The target is a DAGKc domain-containing protein from Alphaproteobacteria.

Target sequence: MIAPSVLDEILVFVNAQGGSADVVPKLREQWASIHFTHCFEDELCLEKPVREGDTANVYVVDGSEHCMKITSDPDFATGVLIAELSE

Starting minibinder sequence: SIPMARLLEHRRNMRILERIAQEILKRRPNAIIKVSTPLPNRFSIHIPDGDEVRLVLFDRKRFLEYAKSAQAAADDILDNGGGYDYDQ

Predicted structure:
Amino acid sequence: MIAPSVLDEILVFVNAQGGSADVVPKLREQWASIHFTHCFEDELCLEKPVREGDTANVYVVDGSEHCMKITSDPDFATGVLIAELSE
Amino acid sequence: SIPMARLLEHRRNMRILERIAQEILKRRPNAIIKVSTPLPNRFSIHIPDGDEVRLVLFDRKRFLEYAKSAQAAADDILDNGGGYDYDQ
Repeated sequence: MIAPSVLDEILVFVNAQGGSADVVPKLREQWASIHFTHCFEDELCLEKPVREGDTANVYVVDGSEHCMKITSDPDFATGVLIAELSE
Repeated sequence: SIPMARLLEHRRNMRILERIAQEILKRRPNAIIKVSTPLPNRFSIHIPDGDEVRLVLFDRKRFLEYAKSAQAAADDILDNGGGYDYDQ
């Protein structure tokens, strides 16, 4: 479970820092209990982000399995996927 | 000058990823599958509308194992989740 207020804080942080892969270690320092992963938005299709940012979109994922499962429900999420937008 | 070898390698890698996608489609004929290699050591297979929406990320080491058999790669992805934690 990831609270909506935490998703808002993550979005503000990512907007301030930029949506590149470099943001992931910074996010882990701030929210050590959340699993963060980076991808490019162009790697995804048919998915709706939980937050839309200036340089990246934010998705929630179930990181408890061998691979990453994107979900629309933060109540079941254990991780966050930062999907970098192209300019 | 632009390195032609890198362009040819990219196209070869994409063809291998596409063959893996075709093997997945044999088992999941209604799946939507997007394959990508946005960086030389970065590979992904995104499968919306499977049992769940799945994003499989892997590096070149795993890609070379998968390239040995597209069928075995598809089986690993569908049966075991495939890939591994990319962001250690």

All structures and binding effects described here are computed, not measured.

Q: How does K34E's charge reversal fare in the mutant K34->E + E52->K + G82->S?

Binder K34, on strand 1, hydrogen-bonds to the backbone of target D42 and L44 and packs against E43 and C45. Binder E52, on strand 3, forms a salt bridge with target K69, while G82 in helix 3 grazes target H66 and C67.

A: The mutant ranks far lower than the starting design, which remains the reference. No reliable pose emerges. Both reversals plausibly put like charges together, although their effects cannot be separated from that of S82.

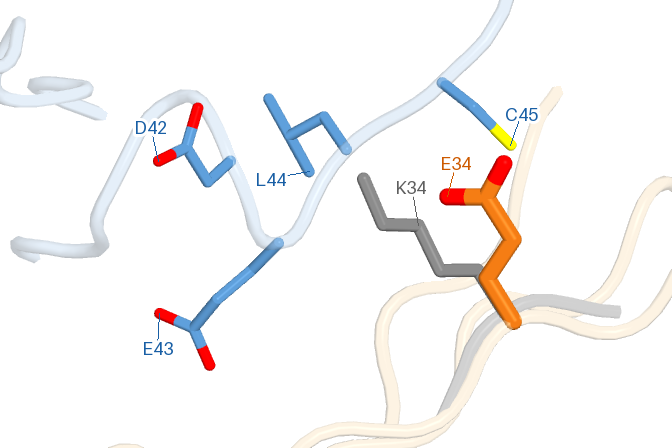
K34->E near target D42, E43, L44 and C45, with the old side chain gray, the new one orange and target residues blue. In every panel, a dashed line is a polar contact in that particular model; some don't hold up in repeat predictions, and the text doesn't count them.

Q: What does H46->F + R54->M do?

Binder H46, on strand 2, lies against target L44, C45 and E47, hydrogen-bonding to E47 and the C45 backbone. Binder R54, on strand 3, rests on target C67.

A: The pair is predicted to be beneficial and becomes the reference. F46 keeps the packing without the hydrogen bonds, M54 still meets target C67, and binder L55 gains target C39, while a few contacts with target C45 and L46 fade. Nonpolar side chains may suit these leucine and cysteine surfaces better, but neither change is tested alone.

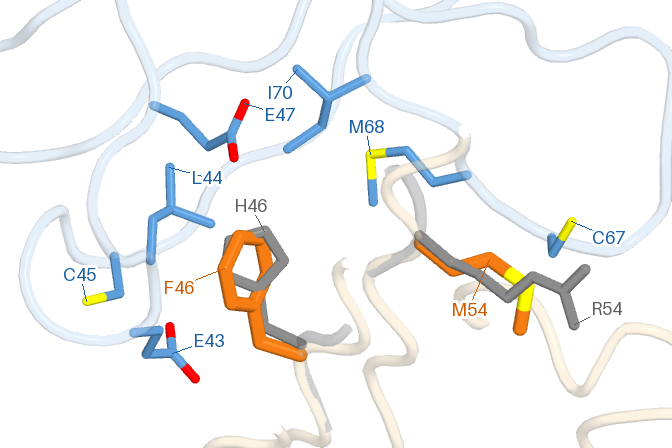
H46->F + R54->M with target L44, C45, E47 and C67.

Q: How does K34->R + L55->A + G83->L compare?

Binder K34 bonds to the target backbone at D42 and L44. Binder L55, on strand 3, packs against target C39, L44 and M68 and pairs its backbone with M68. The binder's loop residue G83 makes a backbone hydrogen bond with target H66.

A: The calculation strongly disfavors it. R34 loses the bond to target L44, and L83 only brushes H66. A55 keeps its backbone pairing and touches target I70, but gives up the leucine's packing. An underfilled hydrophobic patch is one likely cost.

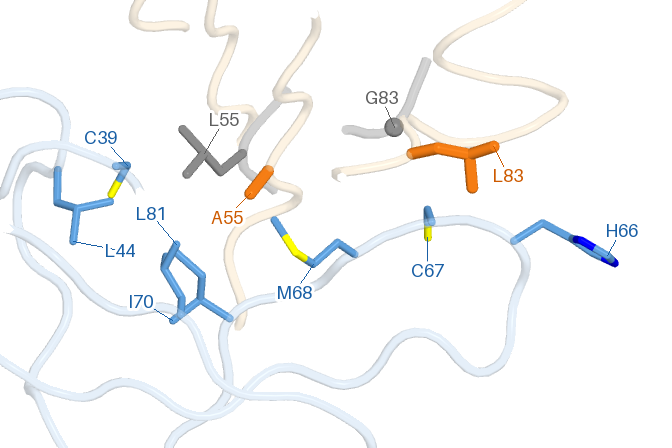
L55->A + G83->L with target C39, L44, H66, M68 and I70.

Q: What follows from E23->R + L57->Q + D59->T?

Binder L57, on strand 3, touches target M68. Neither E23 in helix 1 nor D59 in a loop has a lasting contact with the target.

A: The combination is predicted to be neutral and is not kept. Q57 hydrogen-bonds to target T37 and the H38 backbone, while R23 and T59 make no stable contact. Polar gains may offset the lost packing and the salt bridges that lapse at target E43 and K69.

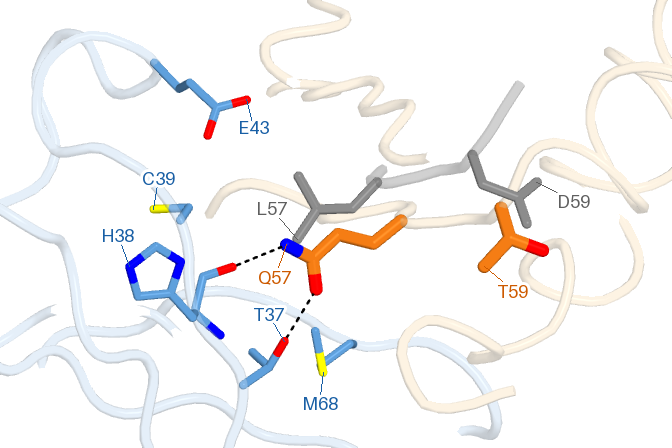
L57->Q + D59->T with target T37, H38 and M68.

Q: Where does K34->R + P38->M + L39->S rank?

Binder K34 holds the target backbone at D42 and L44. In the following binder loop, P38 sits against target F40 and E43, and L39 against F40.

A: It ranks much lower. R34 again bonds to target D42 but not L44, M38 retains the proline's contacts, and S39 leaves target F40. Less cover for that aromatic ring, a looser loop or the missing hydrogen bond could each contribute.

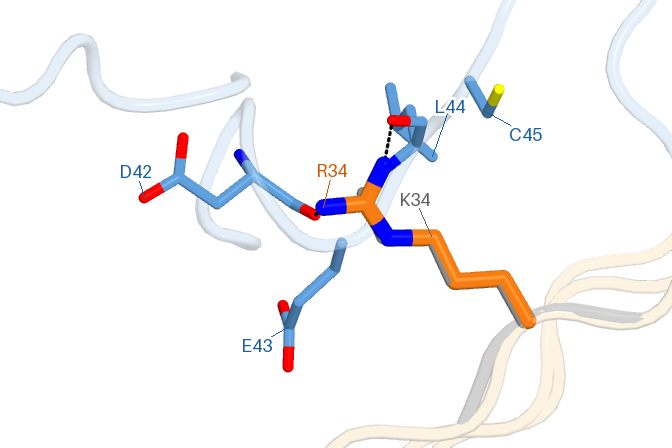
K34->R with target D42, E43, L44 and C45.

Q: What is the effect of F46->V + L55->R?

Binder F46 covers target L44, C45 and E47, and binder L55 meets target C39, L44 and M68.

A: This mutant is predicted to bind far worse, and the model cannot place it confidently. Valine offers less surface than phenylalanine, and arginine brings a charge into nonpolar surroundings. Together they probably undo the packing around target L44.

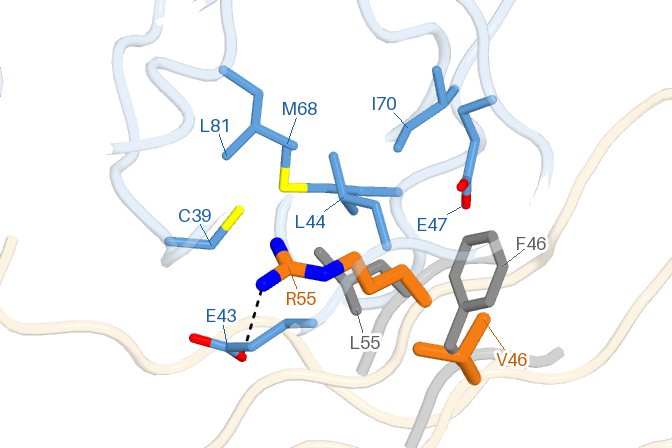
F46->V + L55->R with target C39, L44, E47 and M68.

Q: And V53->E + G82->S?

Binder V53, on strand 3, packs against target E47 and I70 and pairs its backbone with I70. Binder G82 lightly touches target H66.

A: The changes are predicted to be deleterious. E53 preserves the backbone pairing but loses the packing on target I70 and puts a negative charge beside target E47. S82 merely skims target S64 and C67, so repulsion and lost packing at 53 seem the likelier causes.

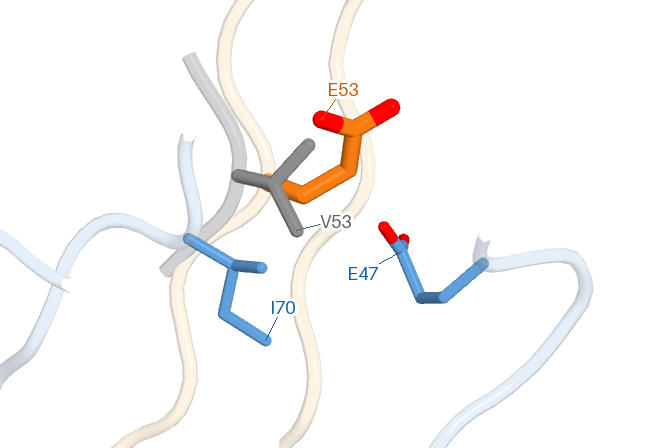
V53->E with target E47 and I70.

Q: What happens with L57->T alone?

The side chain of binder L57 leans on target M68.

A: It is predicted to be severely damaging, with no dependable pose. Lost packing is not a sufficient explanation, since the mutant carrying Q57 also gave up that contact and held its rank. The cause is unclear.

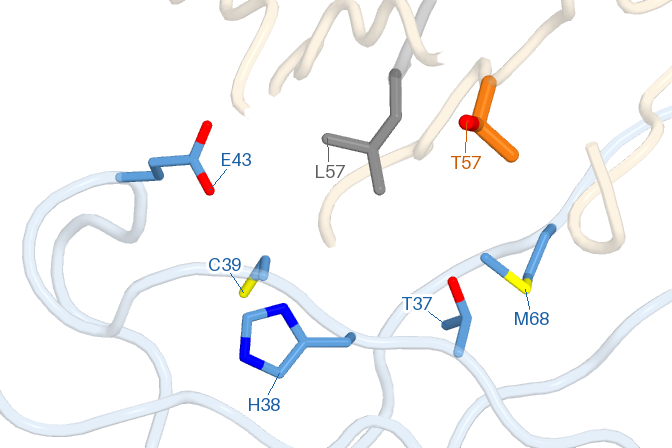
L57->T with target T37, H38 and M68.

Q: How is R42->F + D87->S judged?

Binder R42, in the loop before strand 2, hydrogen-bonds to the target H38 backbone and forms a salt bridge with target E43. Binder D87, in the tail, pairs with the charge of target R28.

A: The mutant falls far below the reference, and its placement is uncertain. Phenylalanine can supply neither of the arginine's polar interactions, and serine has no charge to offer target R28. Either loss may matter.

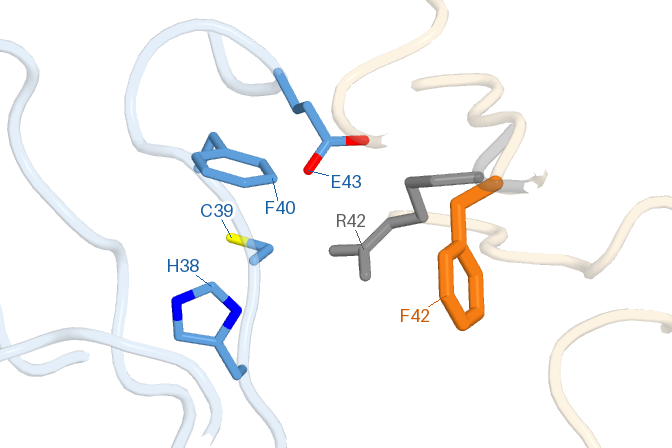
R42->F with target H38, C39, F40 and E43.

Q: What about R42->Q + L55->I?

Binder R42 links the target H38 backbone and E43, while binder L55 nestles among target C39, L44 and M68.

A: The calculation heavily disfavors this pair and finds no convincing pose. Glutamine can donate hydrogen bonds but lacks a charge, and isoleucine branches closer to the backbone than leucine. Charge at 42, shape at 55 or both may therefore be important.

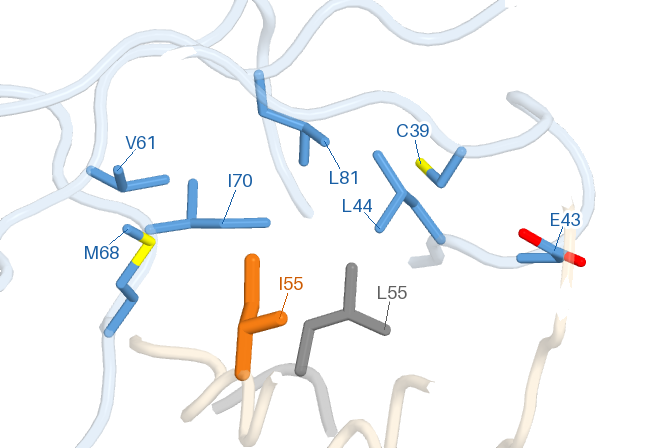
L55->I with target C39, L44 and M68.

Q: What does P48->K do?

Binder P48, on strand 2, has no persistent target contact in the reference.

A: The mutant is predicted to bind better and becomes the reference. K48 lies along target E47 and forms a salt bridge with it, which probably explains the gain. The improvement comes even though binder E52 loses its bridge to target K69 and binder K34 its packing on target E43.

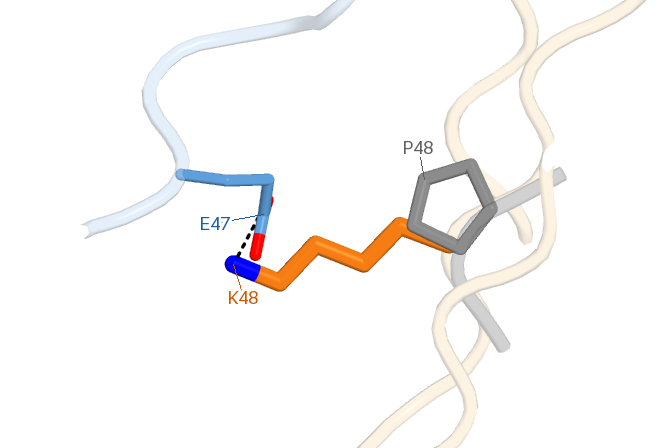
P48->K with target E47.

Q: How does R42->H + L55->Q + L57->Q fare?

Binder R42 engages target H38 and E43, L55 contacts target C39, L44 and M68, and L57 also touches M68.

A: It ranks far lower, without a trustworthy pose. Histidine is shorter than arginine and usually uncharged, and Q55 puts a polar group into a hydrophobic patch. These are the stronger suspects, because Q57 appeared earlier in a neutral mutant.

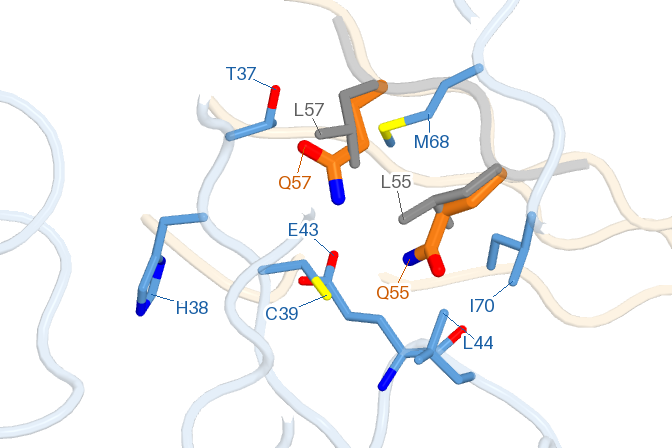
L55->Q + L57->Q with target C39, L44 and M68.

Q: What does L57->T do now that the reference carries K48?

Binder L57 still rests against target M68.

A: Here it is predicted to be tolerated, with about the same rank, and is not kept. T57 has no steady partner, while binder R42 adds packing on target E43. K48 may make the pose more robust, but the contacts do not explain the contrast with the earlier result.

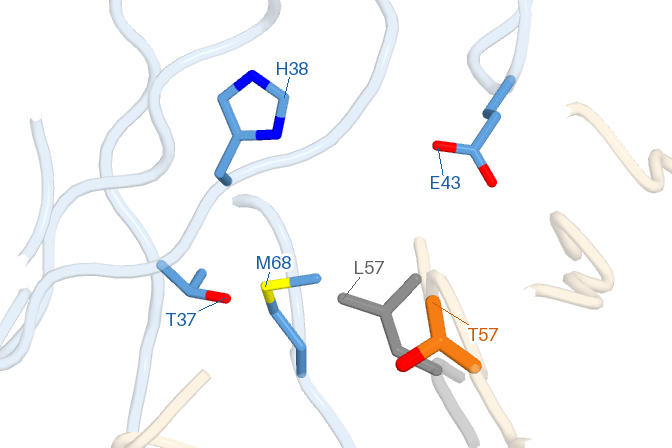
L57->T with target T37, H38, E43 and M68.

Q: What comes of V56->I?

Binder V56, on strand 3, makes no regular contact with the target.

A: The predicted effect is neutral, so the reference stands. The longer side chain reaches target C67, but that added packing is apparently too little to matter by itself.

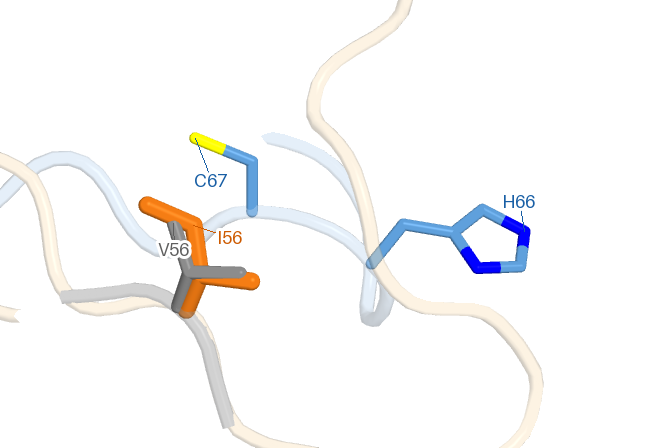
V56->I with target H66 and C67.

Q: How does V56->I + L57->T + G81->I compare?

Binder V56 stands clear of the target, L57 touches target M68, and G81 in helix 3 grazes target H66 and C67.

A: This mutant is predicted to be advantageous and becomes the reference. I56 packs against target C67, which I81 only brushes. T57 now hydrogen-bonds to the target E65 backbone and pairs its own backbone with H66, while binder M54 spreads onto target M68 and K69.

Strand 3 seems to pair with the target over a longer stretch. I56 and T57 were each neutral alone on the same reference, so the gain may come from their cooperation, from I81 or from all three.

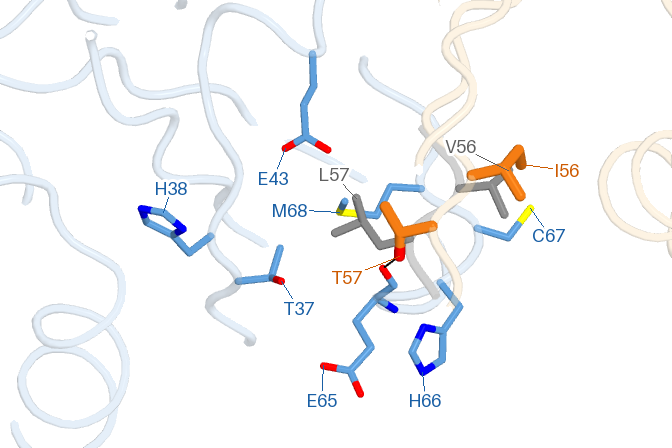
V56->I + L57->T with target E65, H66, C67 and M68.

Q: What is the effect of F46->I?

The ring of binder F46 spans target L44, C45 and E47.

A: The mutant is predicted to bind worse. I46 keeps target L44 and C45 but no longer reaches E47, and new contacts from binder K48 to target C45 do not compensate. A broad, flat ring probably fits here better than a branched side chain.

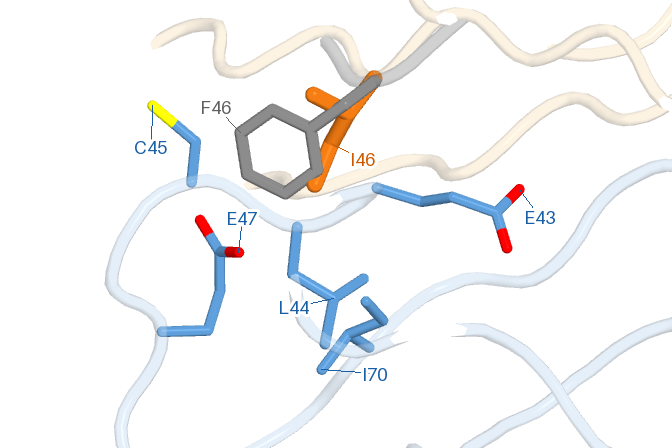
F46->I with target L44, C45 and E47.

Q: Where does K34->S + K48->R rank?

Binder K34 bonds to the backbone of target D42 and L44, and binder K48 both packs and pairs its charge with target E47.

A: It ranks lower and is not kept. S34 loses contact with the target, presumably being too short. R48 retains the salt bridge but not the packing. The loss at 34 looks more serious, although the two are not tested separately.

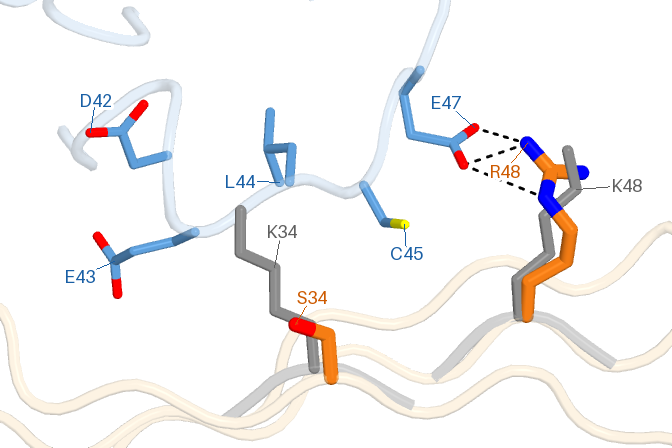
K34->S + K48->R with target D42, L44 and E47.

The best design carries H46->F + P48->K + R54->M + V56->I + L57->T + G81->I. It ranks far higher than the start, and its interface is predicted with confidence.

Final sequence: SIPMARLLEHRRNMRILERIAQEILKRRPNAIIKVSTPLPNRFSIFIKDGDEVMLITFDRKRFLEYAKSAQAAADDILDNIGGYDYDQ

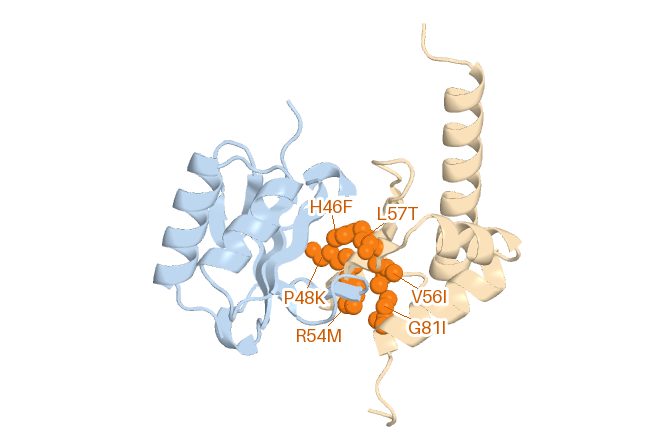
The whole final complex, with the target pale blue, the binder pale orange and side chains that differ from the start as orange spheres.

The predictions favor a binder strand that pairs its backbone with target I70, M68 and H66. Along it, they favor nonpolar side chains: V53 against target I70, M54 and I56 against C67, and L55 among C39, L44 and M68. Threonine at binder 57 can bond to the target E65 backbone, but it accompanies a gain only alongside I56 and I81. Nearby, an aromatic ring at binder 46 covers target L44, C45 and E47, and binder P38 and L39 cover target F40.

Around this packing, the calculation prefers long, positive binder side chains: K34 for the target backbone at D42 and L44, R42 for target E43 and the H38 backbone, and K48 for target E47. It argues against acidic residues facing the target's acidic stretch, smaller branched residues at binder 46, and replacing binder K34, R42 or L55, though the evidence for those three comes from mutants with several changes.